The target was the electron transfer flavoprotein alpha subunit C-terminal domain-containing protein from Actinomycetota.

Target sequence: MKILSRSRDDSIDLLATSHRVVGIGRGVHPDEYSQLDALTTLLGAPIGATRKVTDAGWQPRGRQIGITGSSVTPRLFISIGAQGKLNHSVGFRGAGTVLAINSDPDATIFNYADIGIVGDWREVVPLLVEALRPHVESE

Starting binder sequence: EIVLIIRPRGFFKKKSSKNSKLSKILKKELKEIKKISKKNSKFKLEIEFSNSISNSPDDELLIILVLIAINIFLKLYEKKKKKKKKQ

Folding the sequences together gives this model.
Amino acid sequence: MKILSRSRDDSIDLLATSHRVVGIGRGVHPDEYSQLDALTTLLGAPIGATRKVTDAGWQPRGRQIGITGSSVTPRLFISIGAQGKLNHSVGFRGAGTVLAINSDPDATIFNYADIGIVGDWREVVPLLVEALRPHVESE
Amino acid sequence: EIVLIIRPRGFFKKKSSKNSKLSKILKKELKEIKKISKKNSKFKLEIEFSNSISNSPDDELLIILVLIAINIFLKLYEKKKKKKKKQ
């Protein structure tokens, strides 16, 4: 069976070719997605998601990262509100540097992150954006 | 409760490379964070890289991101300290 009717602008291709990716889990509710706009715009980073997020219909299937979704190898992967279990983490394990933000100190994501911040991402992300700005704008 | 976790993947306990300006700045900032963590149970630091950070594959980006994470940690600490004094 051919897949010639599929769009050439597949969101899987976007995630796989991006140098920076922001991944989200169920800790980020759809009503809160706009709170990530400053971060994703600053980094030029597309949103990727856990299977639990795409199963809930909160993000399209093409944004799923993990064993049954895309594999991504960005230089920087920032995980927000995701537990990061093995099926998800294999999708970003090839990233250069992984930063994880989750309010649960026992979240599995911290086993796959180079840097973890246990805290409320709603407080952390604005501070992260301001701290990252000098390092991105130097381009 | 804020916890900063620094646990580079593939981090090896190898002999450290020559001191760099970034590595010295990082050590100084980590020492300050350790003092805060010892005196405040709501602000914890967990580290597994002692003297091997210079050997990670992308040392410069990792160091910069650790310094950013420290900056965030300190800002959250100062914010809570100011809020406590206002009460």

All structures and binding outcomes described here were predicted by computation, and none was measured in an assay.

## Variant 1: V3M, P8K, I64L and K75F

In the starting binder, strand residue V3 packed against target V118 and shared a backbone hydrogen bond with it, while loop residue P8 grazed target D114. On the binder's second helix, I64 rested on target H135 and K75 on target L127. With V3M, P8K, I64L and K75F together, the design underperformed the start in silico. M3, L64 and F75 kept their partners, K8 made no lasting contact, and binder L61 left target R75. No single mutation could be blamed.

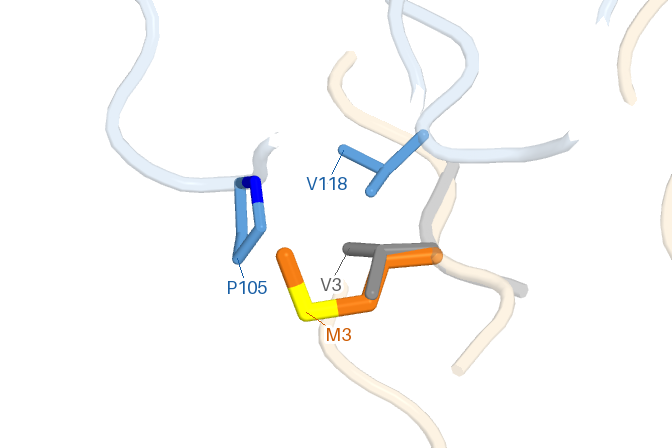
V3M beside target P105 and V118, with the old side chain in gray, the new in orange and target residues in blue. Throughout, dashed lines are the polar contacts of just the one model drawn; the text follows the consensus of the predictions, so the two can differ.

## Variant 2: I72Q

I72Q altered a helix residue that packed against target V124, L127 and L128. Predicted binding was much weaker. The binder shifted, Q72 lay against target A131 instead, and binder I64 lost target H135. A polar amide was probably a poor match for this aliphatic patch, where isoleucine could bury nonpolar surface.

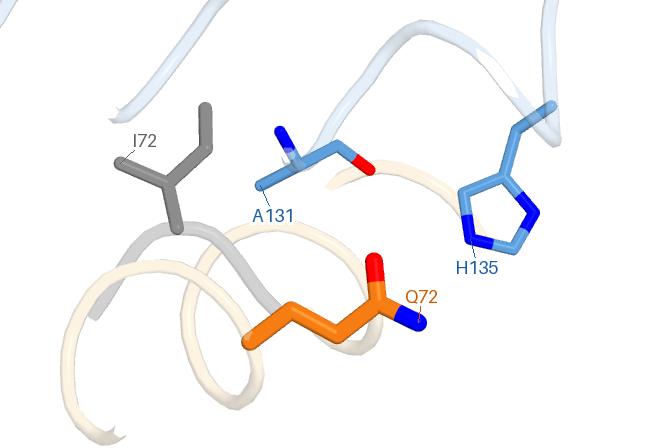
I72Q with target A131 and H135, the old binder overlaid on the new pose.

## Variant 3: L76F

One helical turn further on, binder L76 leaned on target L127. The calculation disfavored its replacement in L76F. The ring reached target E123 as well as L127, but binder I72 lost target V124, and contacts at binder R9 and L61 also lapsed. The larger side chain may have disturbed the seating of the helix.

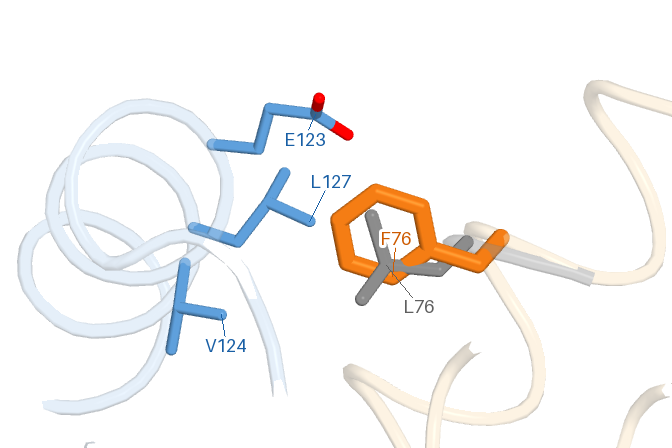
L76F with target E123, V124 and L127.

## Variant 4: L61I

Binder L61, early in the second helix, packed against target R75. L61I was a better predicted binder than the start and became the running best. I61 touched target T97 in addition to R75, and binder L65 gained target I115. Moving the side-chain branch nearer the backbone presumably let this end of the helix fit more closely.

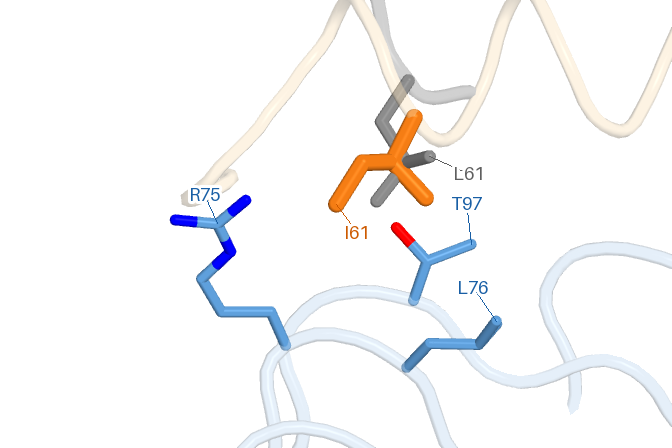
L61I with target R75, L76 and T97.

## Variant 5: L76V

L76V, made on the design now carrying I61, shortened the binder leucine that met target L127. It underperformed the running best in silico. V76 packed on target E123 and no longer on L127. Since a larger and a smaller side chain had both fared worse, leucine's size and shape seemed to suit this position.

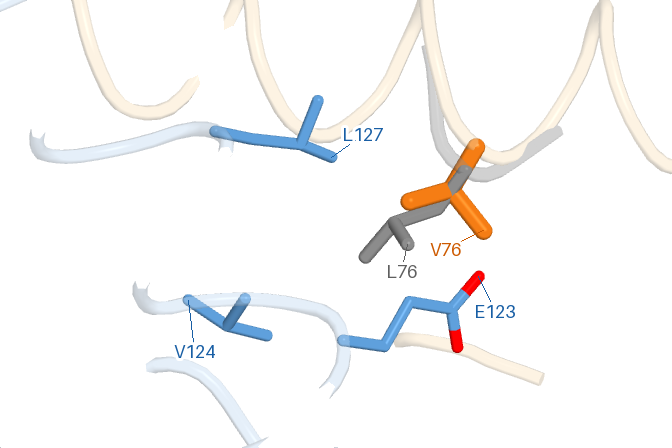
L76V with target E123, V124 and L127.

## Variant 6: R9N, P57L, A69E and I72F

Binder loop residue R9 hydrogen-bonded to the backbone of target R93, A95 and G96, and held target D114 through a salt bridge, packing and a hydrogen bond from its own backbone. In the helix, P57 skimmed target G96, A69 skimmed target I115 and I117, and I72 packed on target I117, V124, L127 and L128. Combining R9N, P57L, A69E and I72F gave a far poorer predicted binder, with no reliable pose from which to read contacts. Losing the arginine, placing a charge near isoleucines and crowding position 72 were all plausible causes.

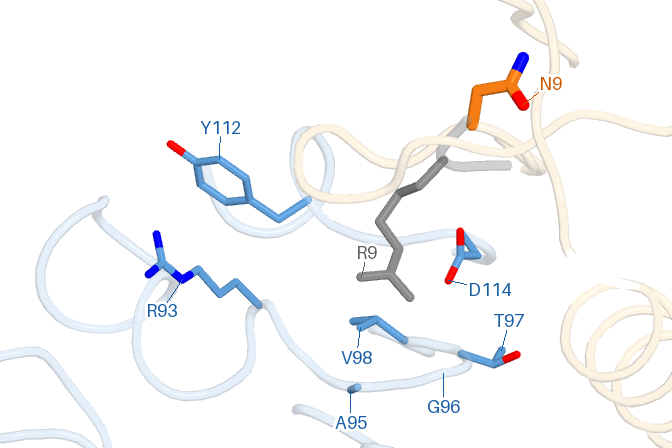
R9N with target R93, A95, G96, T97, V98, Y112 and D114.

## Variant 7: V3S, R9K, I72L and K79M

V3S, R9K, I72L and K79M changed the binder's strand contact with target V118, its arginine at target D114, its isoleucine in the aliphatic patch and a lysine that brushed target E123. The calculation strongly disfavored the set. K9 kept the salt bridge but lost the bonds to the target backbone at R93, A95 and G96, and L72 lost target I117. S3 still paired with V118, and M79 grazed target L127. Several modest losses may have added up.

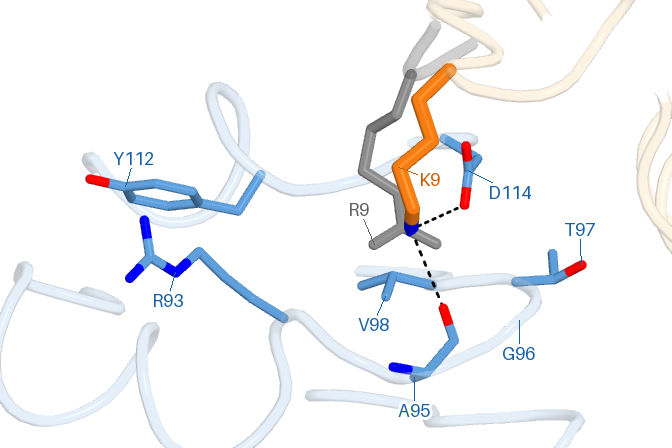
R9K with target R93, A95, G96, T97, V98, Y112 and D114.

## Variant 8: L4R, R7L, I64V and I68V

Binder L4 lay loosely along target I115 to I117, and R7 hydrogen-bonded to the backbone of target F110 and D114. I64 touched target H135, and I68 touched target A131, L132 and H135. After L4R, R7L, I64V and I68V, predicted binding was much weaker. The strand slipped by one residue, with R4 replacing V3 opposite target V118 and I6 pairing with target G116. L7 lost both hydrogen bonds, and of the two valines only V64 reached H135. The altered register and thinner helix packing could each have contributed.

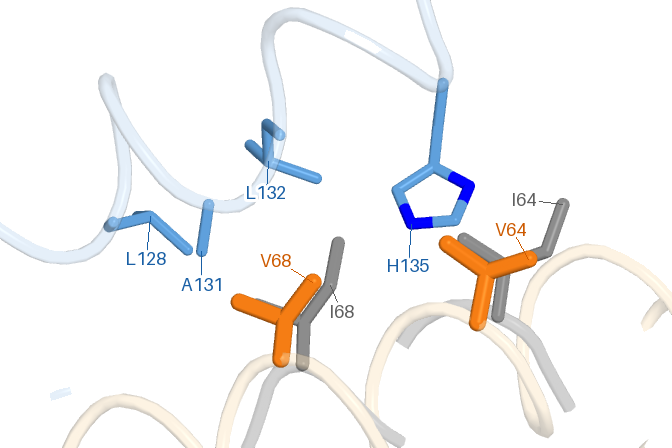
I68V and I64V with target L128, A131, L132 and H135.

## Variant 9: D58N, I72M, K75Y and K80P

Binder D58 lightly touched target R75 and T97, I72 sat in the aliphatic patch, K75 packed on target L127, and K80 grazed target E123. The variant bearing D58N, I72M, K75Y and K80P underperformed in silico by a wide margin, and its placement on the target was uncertain. Proline may have disrupted the helix, or methionine may have fitted the patch badly, but the effects could not be separated.

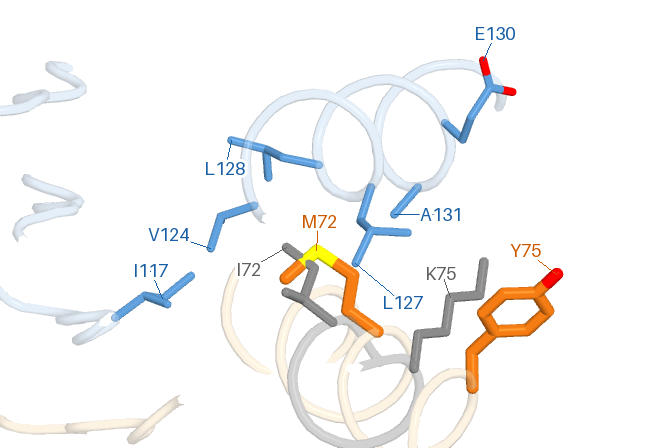
I72M and K75Y with target I117, V124, L127, L128, E130 and A131.

## Variant 10: R9K

R9K alone changed the binder arginine that linked target D114 to the backbone of target R93, A95 and G96. The result was a poorer predicted binder. K9 retained only its backbone hydrogen bond to D114, and binder I61 lost target R75 and T97. Positive charge was apparently insufficient, probably because lysine lacks the broad guanidinium group that lets arginine donate hydrogen bonds in several directions.

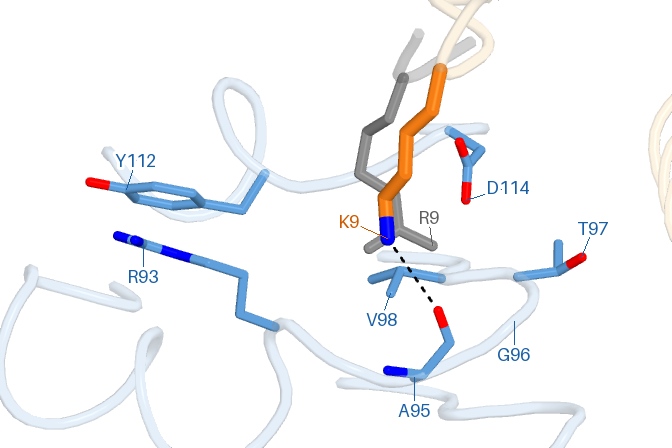
R9K with target R93, A95, G96, T97, V98, Y112 and D114.

## Variant 11: K79I

K79I replaced the binder lysine that made glancing contact with target E123. Predicted binding was essentially unchanged, and the running best was kept. I79 had no persistent partner, and binder L65 lost target I115. Position 79 appeared too peripheral for its charge to matter much.

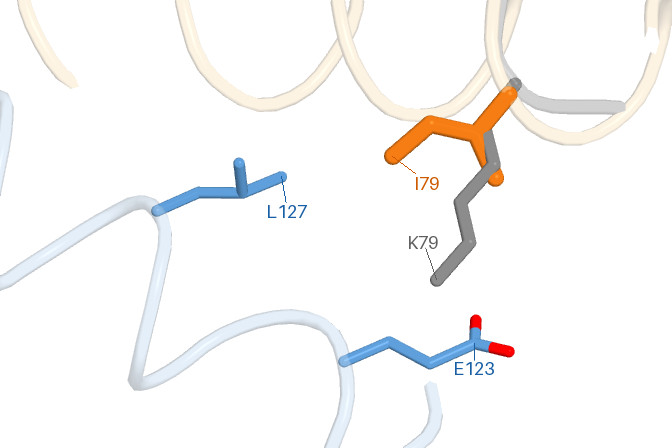
K79I with target E123 and L127.

## Variant 12: R9S

R9S put a small hydroxyl side chain in place of the binder arginine that engaged target D114, R93, A95 and G96. This variant was disfavored by the calculation. S9 made no stable contact with the target, consistent with serine being too short to span the site and unable to form a salt bridge.

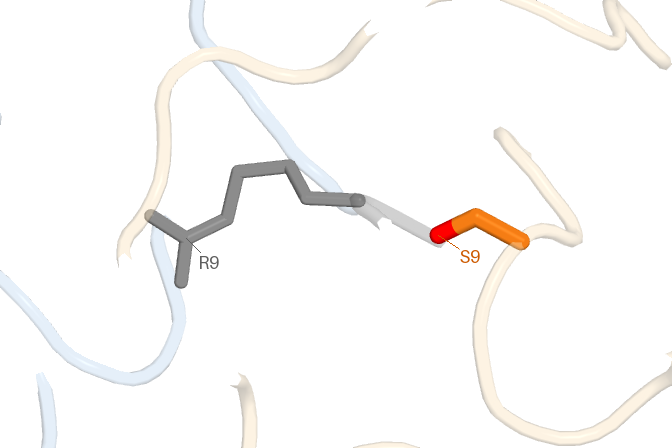
R9S, with the old binder overlaid on the new pose and no target residue near enough to draw.

## Variant 13: E1S, D58S, I64N and A69V

Binder E1 brushed target V118 and G119, D58 brushed target R75 and T97, and A69 brushed target I115 and I117, while I64 packed on target H135. With E1S, D58S, I64N and A69V, predicted binding was weaker. S1 and N64 kept their partners, and S58 made no regular contact. V69 packed on both isoleucines, but binder I72 lost target V124. The added bulk may have displaced the helix, although the other mutations could equally have been responsible.

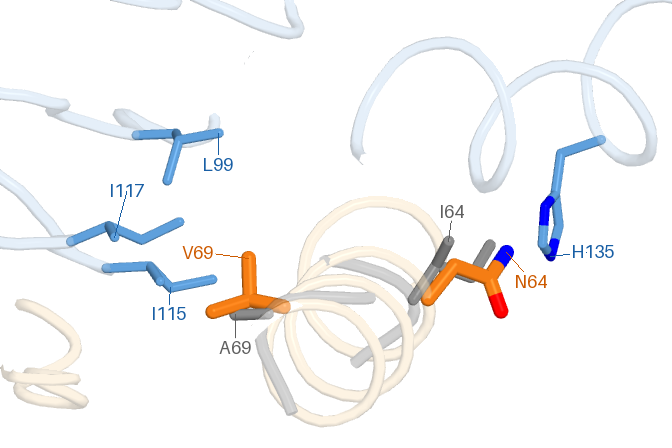
A69V and I64N with target L99, I115, I117 and H135.

## Variant 14: E1D, V3P, R9K and L76V

E1D, V3P, R9K and L76V affected binder residues that had, respectively, grazed target V118 and G119, paired with V118, bound target D114 and the nearby backbone, and packed on target L127. This was a much poorer predicted binder. P3 lost the strand pairing, as might be expected of a residue without a backbone NH, and binder I5 left target F110 and G116. D1 had no lasting partner, K9 bonded to the backbone of target N111 and D114, and V76 moved to target E123. The broken pairing probably compounded the costs already seen for R9K and L76V.

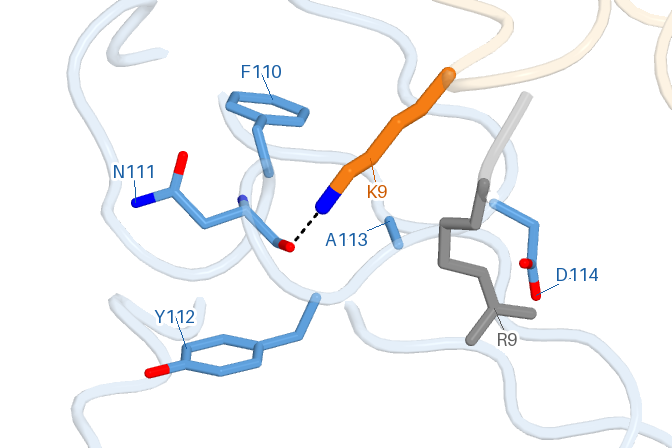
R9K with target F110, N111, Y112, A113 and D114, the old binder overlaid on the new pose.

## Variant 15: R7E

R7E reversed the charge of the binder loop residue that hydrogen-bonded to the backbone of target F110 and D114. The calculation disfavored it heavily. E7 kept the backbone bond to D114 but not the bond to F110, and packing at binder I61 and L65 diminished. Glutamate cannot donate hydrogen bonds as arginine does, and it may also have been repelled by the acidic D114.

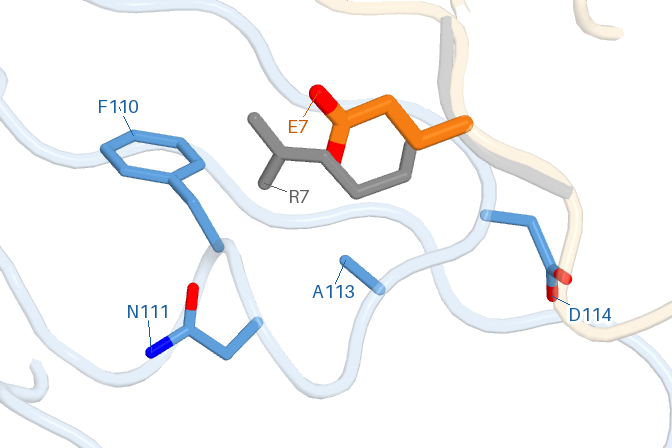
R7E with target F110, N111, A113 and D114.

## Variant 16: L62K

Binder helix residue L62 packed against target I115. Its mutation in L62K weakened predicted binding. K62 turned to target T97 and hydrogen-bonded to the backbone of target G96, while binder L65 also left I115 and I61 lost its partners. The new polar bond seemingly did not repay the loss of hydrophobic cover on I115.

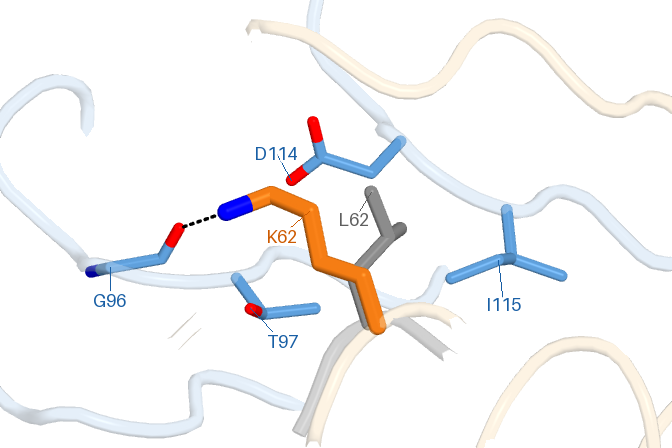
L62K with target G96, T97, D114 and I115.

## Variant 17: V3E

V3E changed the binder strand residue that paired with and packed on target V118. It greatly underperformed the running best in silico. E3 preserved both interactions, and the losses at binder I61 and L65 were distant, so the contacts offered little explanation. A carboxylate may have been costly against a nonpolar neighbour, and glutamate also favors a strand less than valine does.

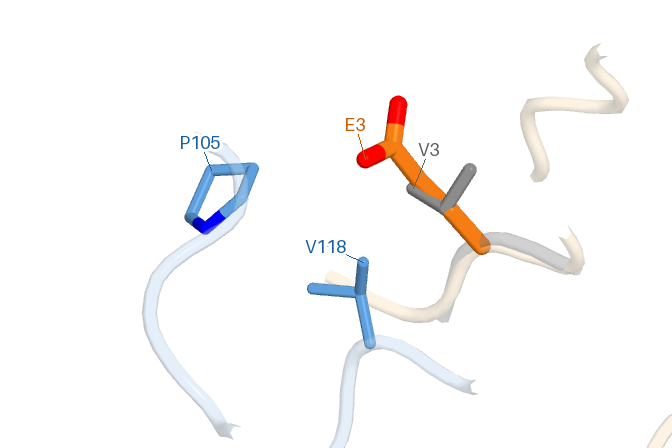
V3E with target P105 and V118.

## Variant 18: I5L, I6T, D58E and I64T

Binder I5 packed on target F110 and G116 and paired with the G116 backbone. I6 grazed target D114, D58 grazed target R75 and T97, and I64 rested on target H135. Predicted binding was far weaker with I5L, I6T, D58E and I64T. L5 kept its contacts and added target V118, T64 stayed on H135, and T6 and E58 remained marginal. Binder R9 lost its backbone bond to D114 and I61 left R75, but these changes did not clearly account for so large a decline.

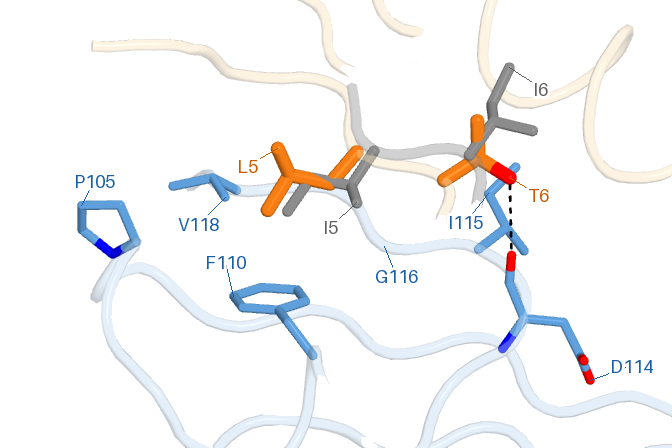
I5L and I6T with target P105, F110, D114, I115, G116 and V118.

## Variant 19: F11Y, D58R, L74I and K79I

Binder F11 and L74 had no consistent contact with the target, D58 sat loosely by target R75 and T97, and K79 brushed target E123. The combination of F11Y, D58R, L74I and K79I outperformed the running best in silico and replaced it. R58 hydrogen-bonded to the backbone of target G96, and binder R9 gained packing on target A113. Y11 and I74 stayed clear of the target, and I79 only skimmed target L127.

The new hydrogen bond was a plausible source of the gain, especially as K79I alone had been neutral, but D58R was never isolated. The packing of binder I61 on target R75 and T97, and of L65 on I115, disappeared, so similar losses in earlier variants need not have caused their declines.

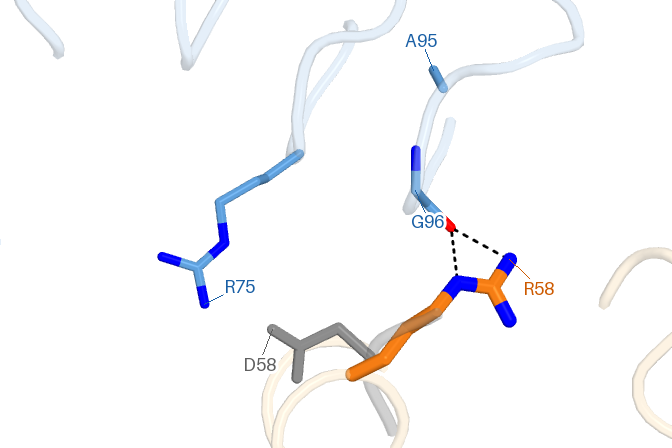
D58R with target R75, A95 and G96.

## The final design and the target's preferences

Variant 19 was the best design overall, carrying F11Y, D58R, L61I, L74I and K79I. It was a better predicted binder than the start, and its interface was modelled with confidence.

Final binder sequence: EIVLIIRPRGYFKKKSSKNSKLSKILKKELKEIKKISKKNSKFKLEIEFSNSISNSPRDEILIILVLIAINIFIKLYEIKKKKKKKQ

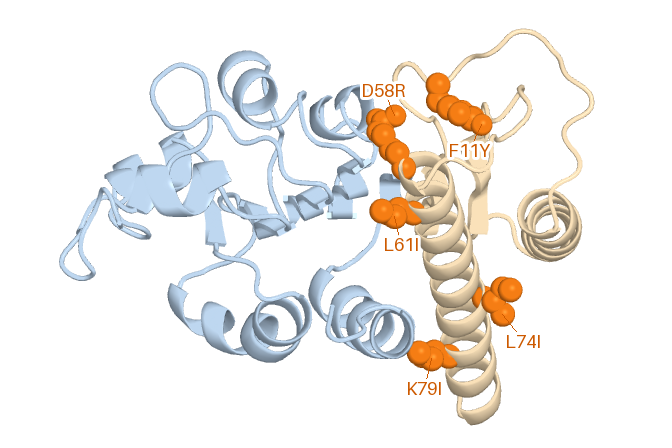
The final complex, with the target in pale blue, the binder in pale orange and side chains differing from the start as orange spheres.

The predictions favored a binder strand paired with target V118 and G116, with the nonpolar, β-branched V3 and I5 against target V118 and F110. In the following loop, they favored arginine at position 7, and at position 9, where it joined target D114 to the backbone of R93, A95 and G96.

Along the binder helix, they favored aliphatic side chains: L62, L65 and V66 over target I115 and T97, I64 and I68 by target H135, I72 in the patch of target I117, V124, L127 and L128, and L76 on L127. Isoleucine was preferred to leucine at binder position 61, arginine at 58 was promising but unproven, and 79 accepted lysine or isoleucine.

The changes to avoid, on these predictions, were glutamate at binder positions 3 or 7, lysine or serine at 9, lysine at 62, glutamine at 72, phenylalanine or valine at 76, and probably any change that breaks or shifts the strand pairing.